The target was a glyoxalase/fosfomycin resistance/dioxygenase domain-containing protein.

Target sequence: MAGTISTYVTFNGYTAEVLKHWQEVFGGELNLLTYADTKMEGMPFEPPADALAHGVLTLPGGLISGGDSMDGEYPIRDTAYSMLYNAESVEDARERIATMVAAGGEETMKFETAPWGGSYGQVFDKYGVMWSFSAM

Starting nanobody, numbered sequentially along the chain: EVQLLESGGGEVQPGGSLRLSCAASGFTISKSLMSWYRQAPGKQREWVSHITPRDSIYYAESVKGRFTISRDNAKNTLYLQMSSLRAEDTAVYYCANVGFRNPNVSVVWGQGTLVTVKP

Folding the sequences together gives this model.
């Protein structure tokens, strides 16, 4: 079997909420496993029942996984990493952007034709995650 | 340096009340899993209550309805309000900061504060 690479996201106790928001924006199948669902034993601490142990948002073109942290908030903005959605079409991208902005996102670069001929834009979602949108 | 300092323990009559405090320094308690544990003489340390960064609150069955966990984010302080105290609540009470990011877990303990419920 060939190996795969995917993004793993970690938010401070609200990763399930973020993955649900991304499902609202992009569609796909969402599978969430909390500590209550895992029935883990032998932990050196009492795990919070509703914390996300593992979640996966699956799209036809890839997936995003994540779990909660309880050891402080990691930087969301001003990092070397961001998300890129390669849209099926300009209309696909515009629809996703509109959904993200309607949910509380901030469009910081208008989605329009770029010098290389495709269309490009940038939106920070309501959790502060930067999404670039690209369509040819 | 992460530090936790408990206070508020003491002797109390059955049915009485006490409020424990845990002053935290070196980290932000609102972003961490903050917990109370207790250890009675000759017993293992047992979980009492915790509060998550998202304000989800959980209690051990033995203390539900009698104990209330809370925090004051401005003072970076965790509290445990104990009421209807019983002899079985006699223990050293510990505040804990549980740093959790799967699969890594670390626990920082306070020094503990003794609660004694008189016969």
């Amino acid at each position: 079997m060939a190996g795969t690479i995917s993004t793993y996201v970690t938010f401070n106790g609200y990763t399930a909420e973020v993955l649900k928001h991304w499902q609202e924006v992009f569609g796909g199948e969402l599978n969430l496993l909390t500590y209550a669902d895992t029935k883990m034993e032998g932990m050196p601490f009492e795990p919070p029942a509703d914390a996300l142990a593992h979640g996966v948002l699956t799209l036809p073109g890839g997936l995003i996984s994540g779990g909660d942290s309880m050891d402080g908030e990691y930087p969301i903005r001003d990092t070397a990493y961001s998300m890129l959605y390669n849209a099926e079409s300009v209309e696909d991208a515009r629809e996703r952007i509109a959904t993200m902005v309607a949910a509380g996102g901030e469009e910081t670069m208008k989605f329009e034709t770029a010098p290389w001929g495709g269309s490009y834009g940038q939106v920070f979602d309501k959790y502060g995650v930067m999404w670039s949108f690209s369509a040819m | 340096e992460v530090q936790l300092l408990e206070s508020g323990g003491g002797e109390v009559q059955p049915g009485g009340s006490l409020r424990l405090s845990c002053a935290a320094s070196g980290f932000t308690i609102s972003k961490s899993l903050m917990s109370w544990y207790r250890q009675a003489p000759g017993k293992q340390r047992e979980w009492v209550s915790h509060i998550t960064p998202r304000d989800s609150i959980y209690y051990a069955e033995s203390v539900k309805g009698r104990f209330t966990i809370s925090r004051d984010n401005a003072k970076n302080t965790l509290y445990l309000q104990m009421s209807s105290l019983r002899a079985e609540d006699t223990a050293v009470y510990y505040c804990a900061n549980v740093g959790f990011r799967n699969p890594n877990v670390s626990v920082v303990w306070g020094q503990g504060t003794l609660v004694t419920v008189k016969p």

All structures and effects on binding were computed predictions, not measurements.

## Mutant 1

The binder's Phe100, in CDR3, was changed to Leu. Its ring had rested against target Tyr35, Phe45 and Met70, and its backbone had hydrogen-bonded with that of Met70. The mutant's predicted affinity sank below the parent's, and the edit was dropped. No reliable binding arrangement emerged, perhaps because this parent depended on the ring's broad hydrophobic contact.

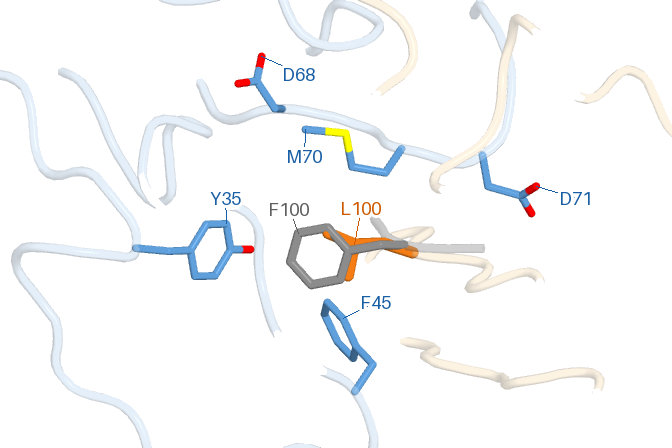
Phe100 to Leu, with the old side chain gray, the new one orange, and target residues including Tyr35, Phe45 and Met70 blue. Only one of the repeated predictions is pictured each time, with dashes for its possible hydrogen bonds; the text follows the consensus of the predictions, so the two can differ.

## Mutant 2

Tyr58 to Glu replaced a CDR2 residue that touched target Ala49 and hydrogen-bonded to Asp50. The prediction classed this mutant as affinity-enhancing, and it became the parent. Glu58 bonded to the target's Ala49 backbone, though the benefit may have come from removing the bulky ring.

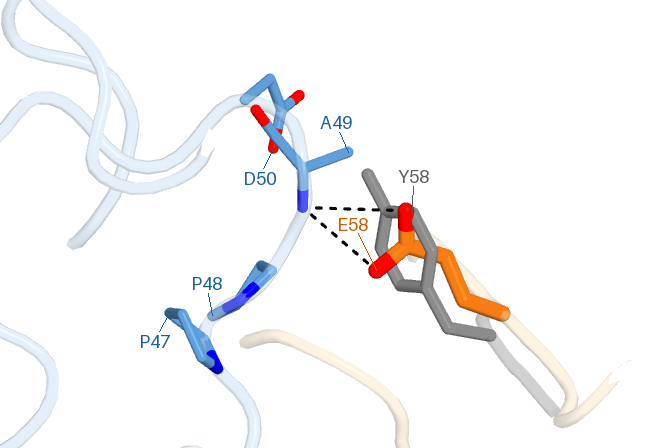
Tyr58 to Glu beside target Pro48, Ala49 and Asp50.

## Mutant 3

Asn102 to His altered a CDR3 residue whose backbone bonded to target Tyr35. With this edit, modelled binding held steady, and the parent stayed. His102 only grazed target Tyr35, Ala53 and Asp68, while binder Arg101 traded a hydrogen bond to target Thr10 for one to Tyr74, possibly an even exchange.

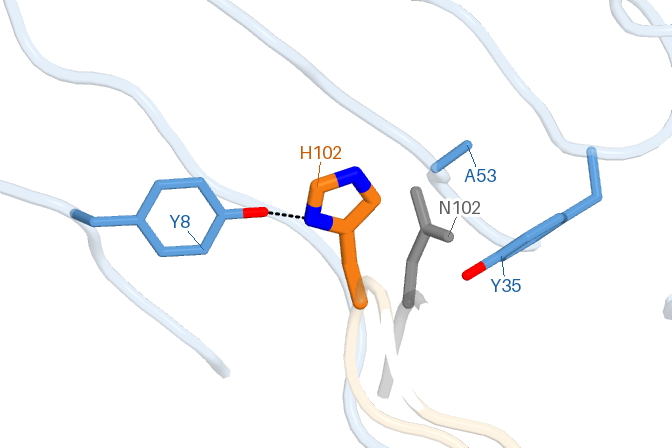
Asn102 to His near target Tyr8, Tyr35 and Ala53.

## Mutant 4

Val107 to Ile lengthened a CDR3 side chain that scarcely reached target Pro44. The expected effect on affinity was beneficial, and the edit was kept. Ile107 settled against that proline, its extra carbon probably closing a small gap.

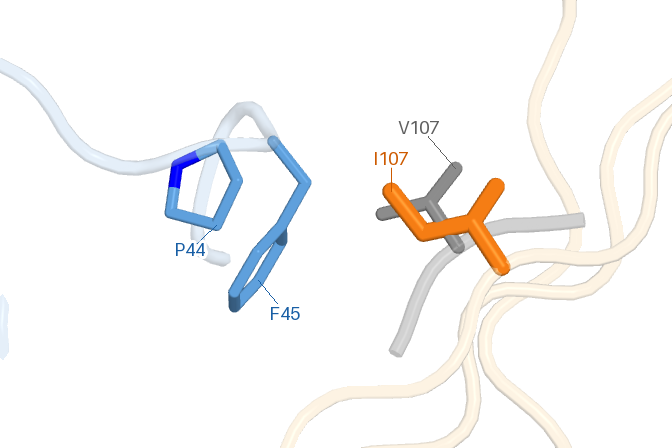
Val107 to Ile beside target Pro44 and Phe45.

## Mutant 5

Phe100 to Arg replaced the binder ring lying among target Tyr35, Phe45, Pro48 and Met70. Predicted affinity fell far below that of the parent, which was retained. The complex could not be modelled with confidence; a charged group was probably costly in such nonpolar surroundings.

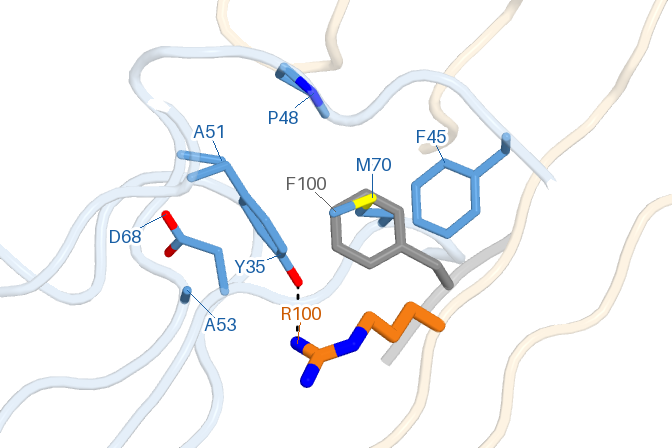
Phe100 to Arg among target Tyr35, Phe45, Pro48 and Met70.

## Mutant 6

This mutant combined Glu58 to Ser, Val98 to Ile and Phe100 to Leu. Glu58 had bonded to the target's Ala49 backbone, near the like-charged Asp50, while Val98 and Phe100 shared target Phe45. The combination was predicted to be affinity-reducing and was set aside.

Ser58 made no lasting contact, Ile98 still met target Phe45, and Leu100 no longer reached Phe45 or Pro48. Binder Arg101 also left target Thr10 and Ser69. Thinner packing was a plausible cause, though no edit was isolated.

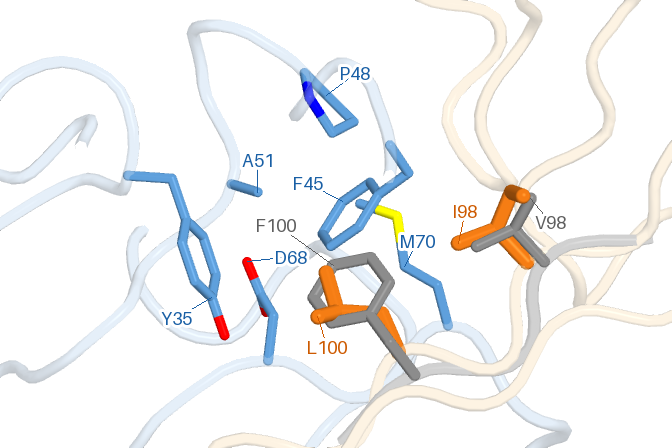
Phe100 to Leu and Val98 to Ile near target Tyr35, Phe45 and Met70.

## Mutant 7

Thr52 to Asn, Arg54 to Phe and Phe100 to Leu came together. Thr52, like Phe100, had touched target Pro48 and Met70; Arg54 had lain against target Gly13 and Tyr14 and formed a salt bridge with Glu17. With these edits, predicted binding weakened sharply, and none was kept. No dependable complex emerged. Losing the charge pair may have compounded poorer hydrophobic packing.

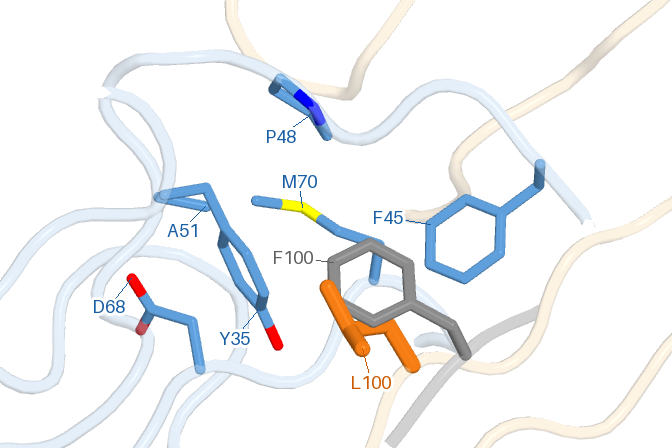
Phe100 to Leu near target Tyr35, Phe45, Pro48 and Met70.

## Mutant 8

The edits were His50 to Gly, Gly99 to Ala and Val105 to Ile. His50 had contacted target Glu46 and Pro48, bonding to the Glu46 backbone. Gly99 had brushed target Met70 and Asp71, and Val105 had touched target Phe45. The computed effect on affinity was strongly detrimental, so the parent stood.

Gly50 lost hold of the target, whereas Ala99 met target Asp71 and Ile105 stayed on target Phe45. Removing the histidine seemed the likeliest cause, although other CDR3 contacts also shifted.

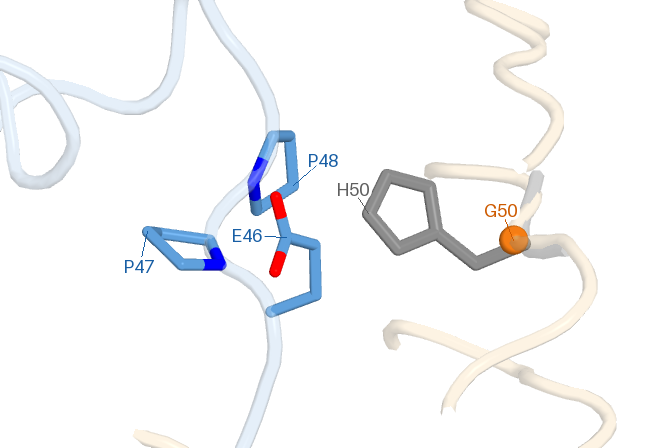
His50 to Gly beside target Glu46, Pro47 and Pro48.

## Mutant 9

Glu58 to Gly removed the binder side chain bonded to the target's Ala49 backbone. Predicted affinity stayed level with the parent's, and Glu was retained. Gly58 had no persistent contact, suggesting that the earlier gain came from losing Tyr, or that repulsion from target Asp50 offset the glutamate's bond.

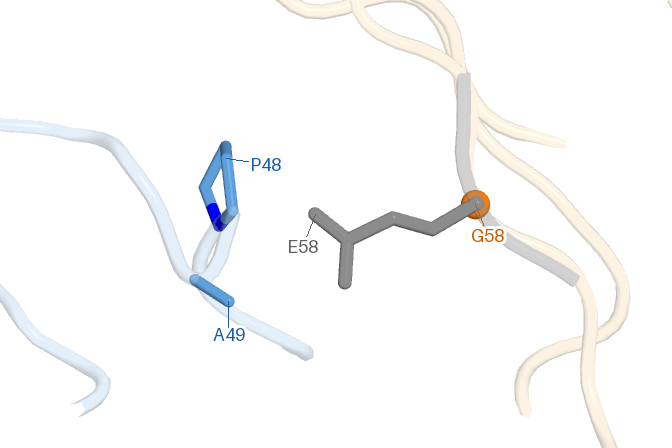
Glu58 to Gly near target Pro48 and Ala49.

## Mutant 10

Pro53 to Phe changed a CDR2 residue seated against target Asn12 and Met70. The prediction classed it as strongly affinity-reducing, and it was discarded. Phe53 kept both contacts and added target Gly13, but binder Lys31 lost its backbone bonds to target Asn12 and Gly72, and binder Thr52 left target Met70. The large ring probably displaced its neighbours.

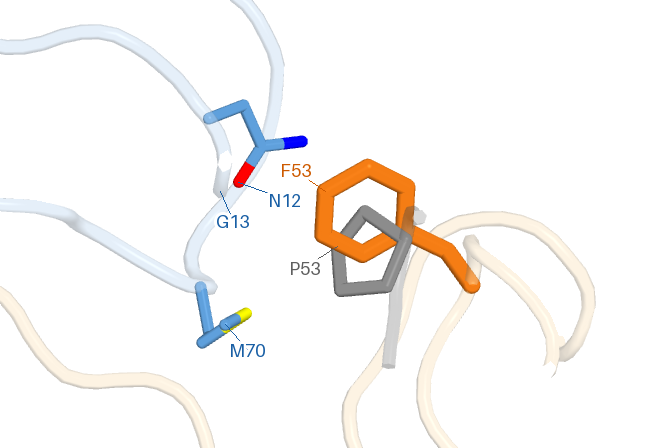
Pro53 to Phe beside target Asn12, Gly13 and Met70.

## Mutant 11

Ile107 to Tyr replaced the binder residue resting on target Pro44. With Tyr, modelled binding weakened, so Ile stayed. The ring met target Phe45 instead. Binder Leu33 gained a backbone bond with target Met70, but framework Tyr37 lost its bond to the target's Glu46 backbone. Tyrosine may have been too large for this spot.

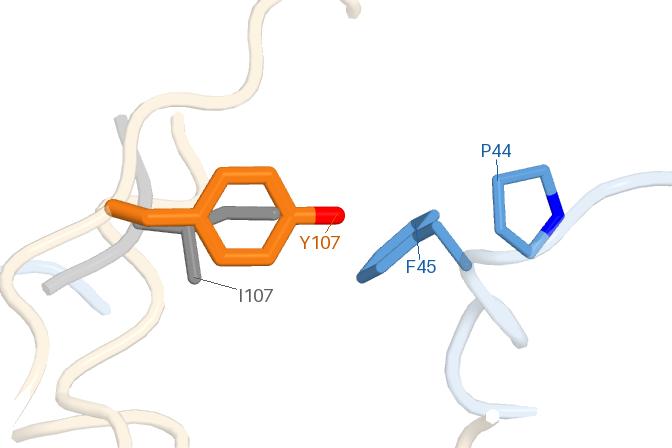
Ile107 to Tyr near target Pro44 and Phe45.

## Mutant 12

Lys31 to His altered a CDR1 residue that touched target Gly72 and Glu73 and bonded through its backbone to Asn12 and Gly72. No appreciable effect on affinity was predicted, and Lys remained. His31 preserved all these contacts, probably because they depended little on the side chain.

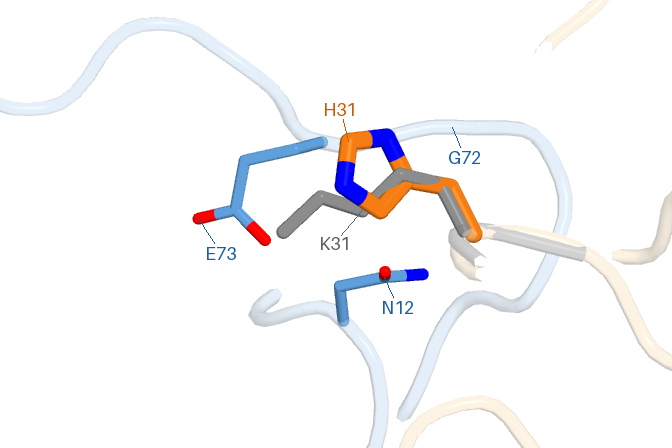
Lys31 to His beside target Asn12, Gly72 and Glu73.

## Mutant 13

Leu33 to Phe enlarged a CDR1 residue nestled among target Phe45, Pro48 and Met70. Computed affinity dropped below the parent's, and the edit was rejected. Phe33 had the same partners, but binder Lys31 lost its backbone bond with target Gly72, suggesting that the added bulk shifted the loop.

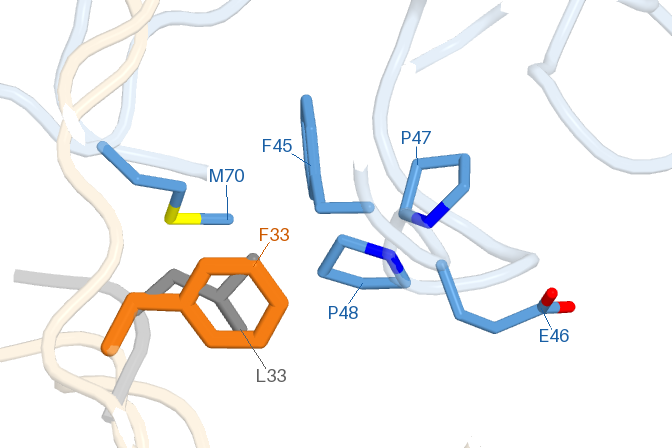
Leu33 to Phe among target Phe45, Pro48 and Met70.

## Mutant 14

This mutant carried Ile29 to Phe, Gly99 to Lys and Phe100 to Leu. Ile29 had made no stable contact, Gly99 had skimmed target Met70 and Asp71, and Phe100 had spanned target Tyr35, Phe45, Pro48 and Met70. The set was predicted to be affinity-enhancing, and all three edits entered the parent.

Phe29 stayed off the interface, while Lys99 and binder Arg101 both formed salt bridges with target Asp71. Leu100 kept target Tyr35 and Met70, and binder Leu33 gave up target Phe45 but gained a backbone bond with Met70. The charge pairing plausibly outweighed the lost ring, although no edit could be credited alone.

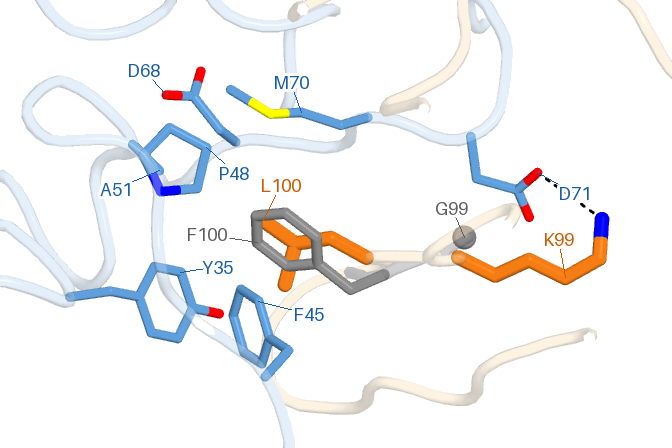
Phe100 to Leu and Gly99 to Lys near target Tyr35, Met70 and Asp71.

## Mutant 15

Val98 to Tyr enlarged a CDR3 residue lying against target Phe45. With this edit, predicted binding weakened greatly, and Val stayed. Tyr98 additionally reached target Pro47, yet binder Thr52, Arg54 and Ser56 lost their respective contacts with target Met70, Gly13 and Asp50. The ring may have levered CDR2 away.

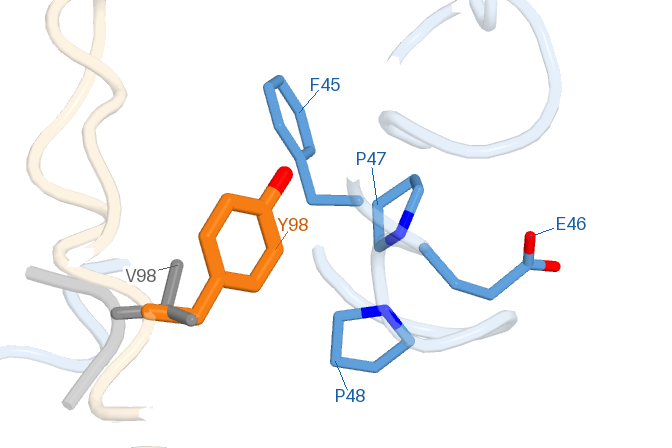
Val98 to Tyr beside target Phe45 and Pro47.

## Mutant 16

Val98 to Thr, Leu100 to Phe and Asn102 to Gly were combined. Val98 had touched target Phe45, and Leu100 target Tyr35 and Met70. In this parent, Asn102 had bonded to target Tyr8, Tyr35 and the Ala53 backbone. The expected effect on affinity was detrimental, and the parent was kept.

Thr98 still met target Phe45 and Phe100 regained broad packing, but Gly102 held only a backbone bond to target Tyr35. The missing hydrogen bonds, or a polar group at position 98, may have cost more than the ring returned.

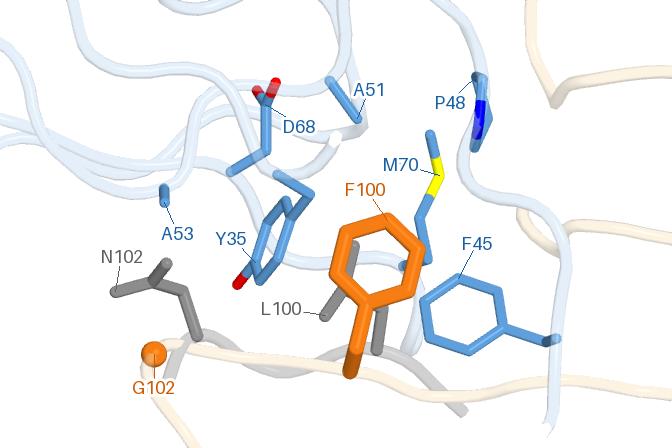
Leu100 to Phe and Asn102 to Gly near target Tyr35, Phe45 and Ala53.

## The design and the target's preferences

The best design carried Ile29 to Phe, Tyr58 to Glu, Gly99 to Lys, Phe100 to Leu and Val107 to Ile. Its predicted binding was far better than the starting nanobody's, with a confidently modelled interface.

Final sequence: EVQLLESGGGEVQPGGSLRLSCAASGFTFSKSLMSWYRQAPGKQREWVSHITPRDSIEYAESVKGRFTISRDNAKNTLYLQMSSLRAEDTAVYYCANVKLRNPNVSIVWGQGTLVTVKP

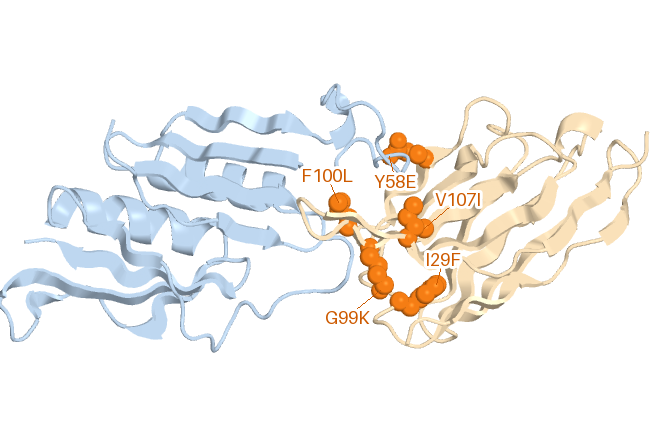
The whole final complex, with the target pale blue, the binder pale orange and side chains that differ from the start as orange spheres.

The predictions favored compact nonpolar side chains at binder positions 33, 53, 98 and 107, covering target Pro44, Phe45, Pro48 and Met70. Position 100 suited a hydrophobic residue: Phe beat Leu in isolation, and Leu advanced only alongside Phe29 and Lys99.

Around this core, the favored design set Lys99 and Arg101 against target Asp71, and Arg54 against target Glu17. It also kept binder His50 and the hydrogen-bonding Asn102, although the support for these choices came from combined edits. Binder position 31 tolerated His, and position 58 accepted Glu or Gly over Tyr.

The predictions argued against Arg at position 100 and aromatic rings at 33, 53, 98 or 107, each of which still touched the target but cost hydrogen bonds elsewhere in the interface.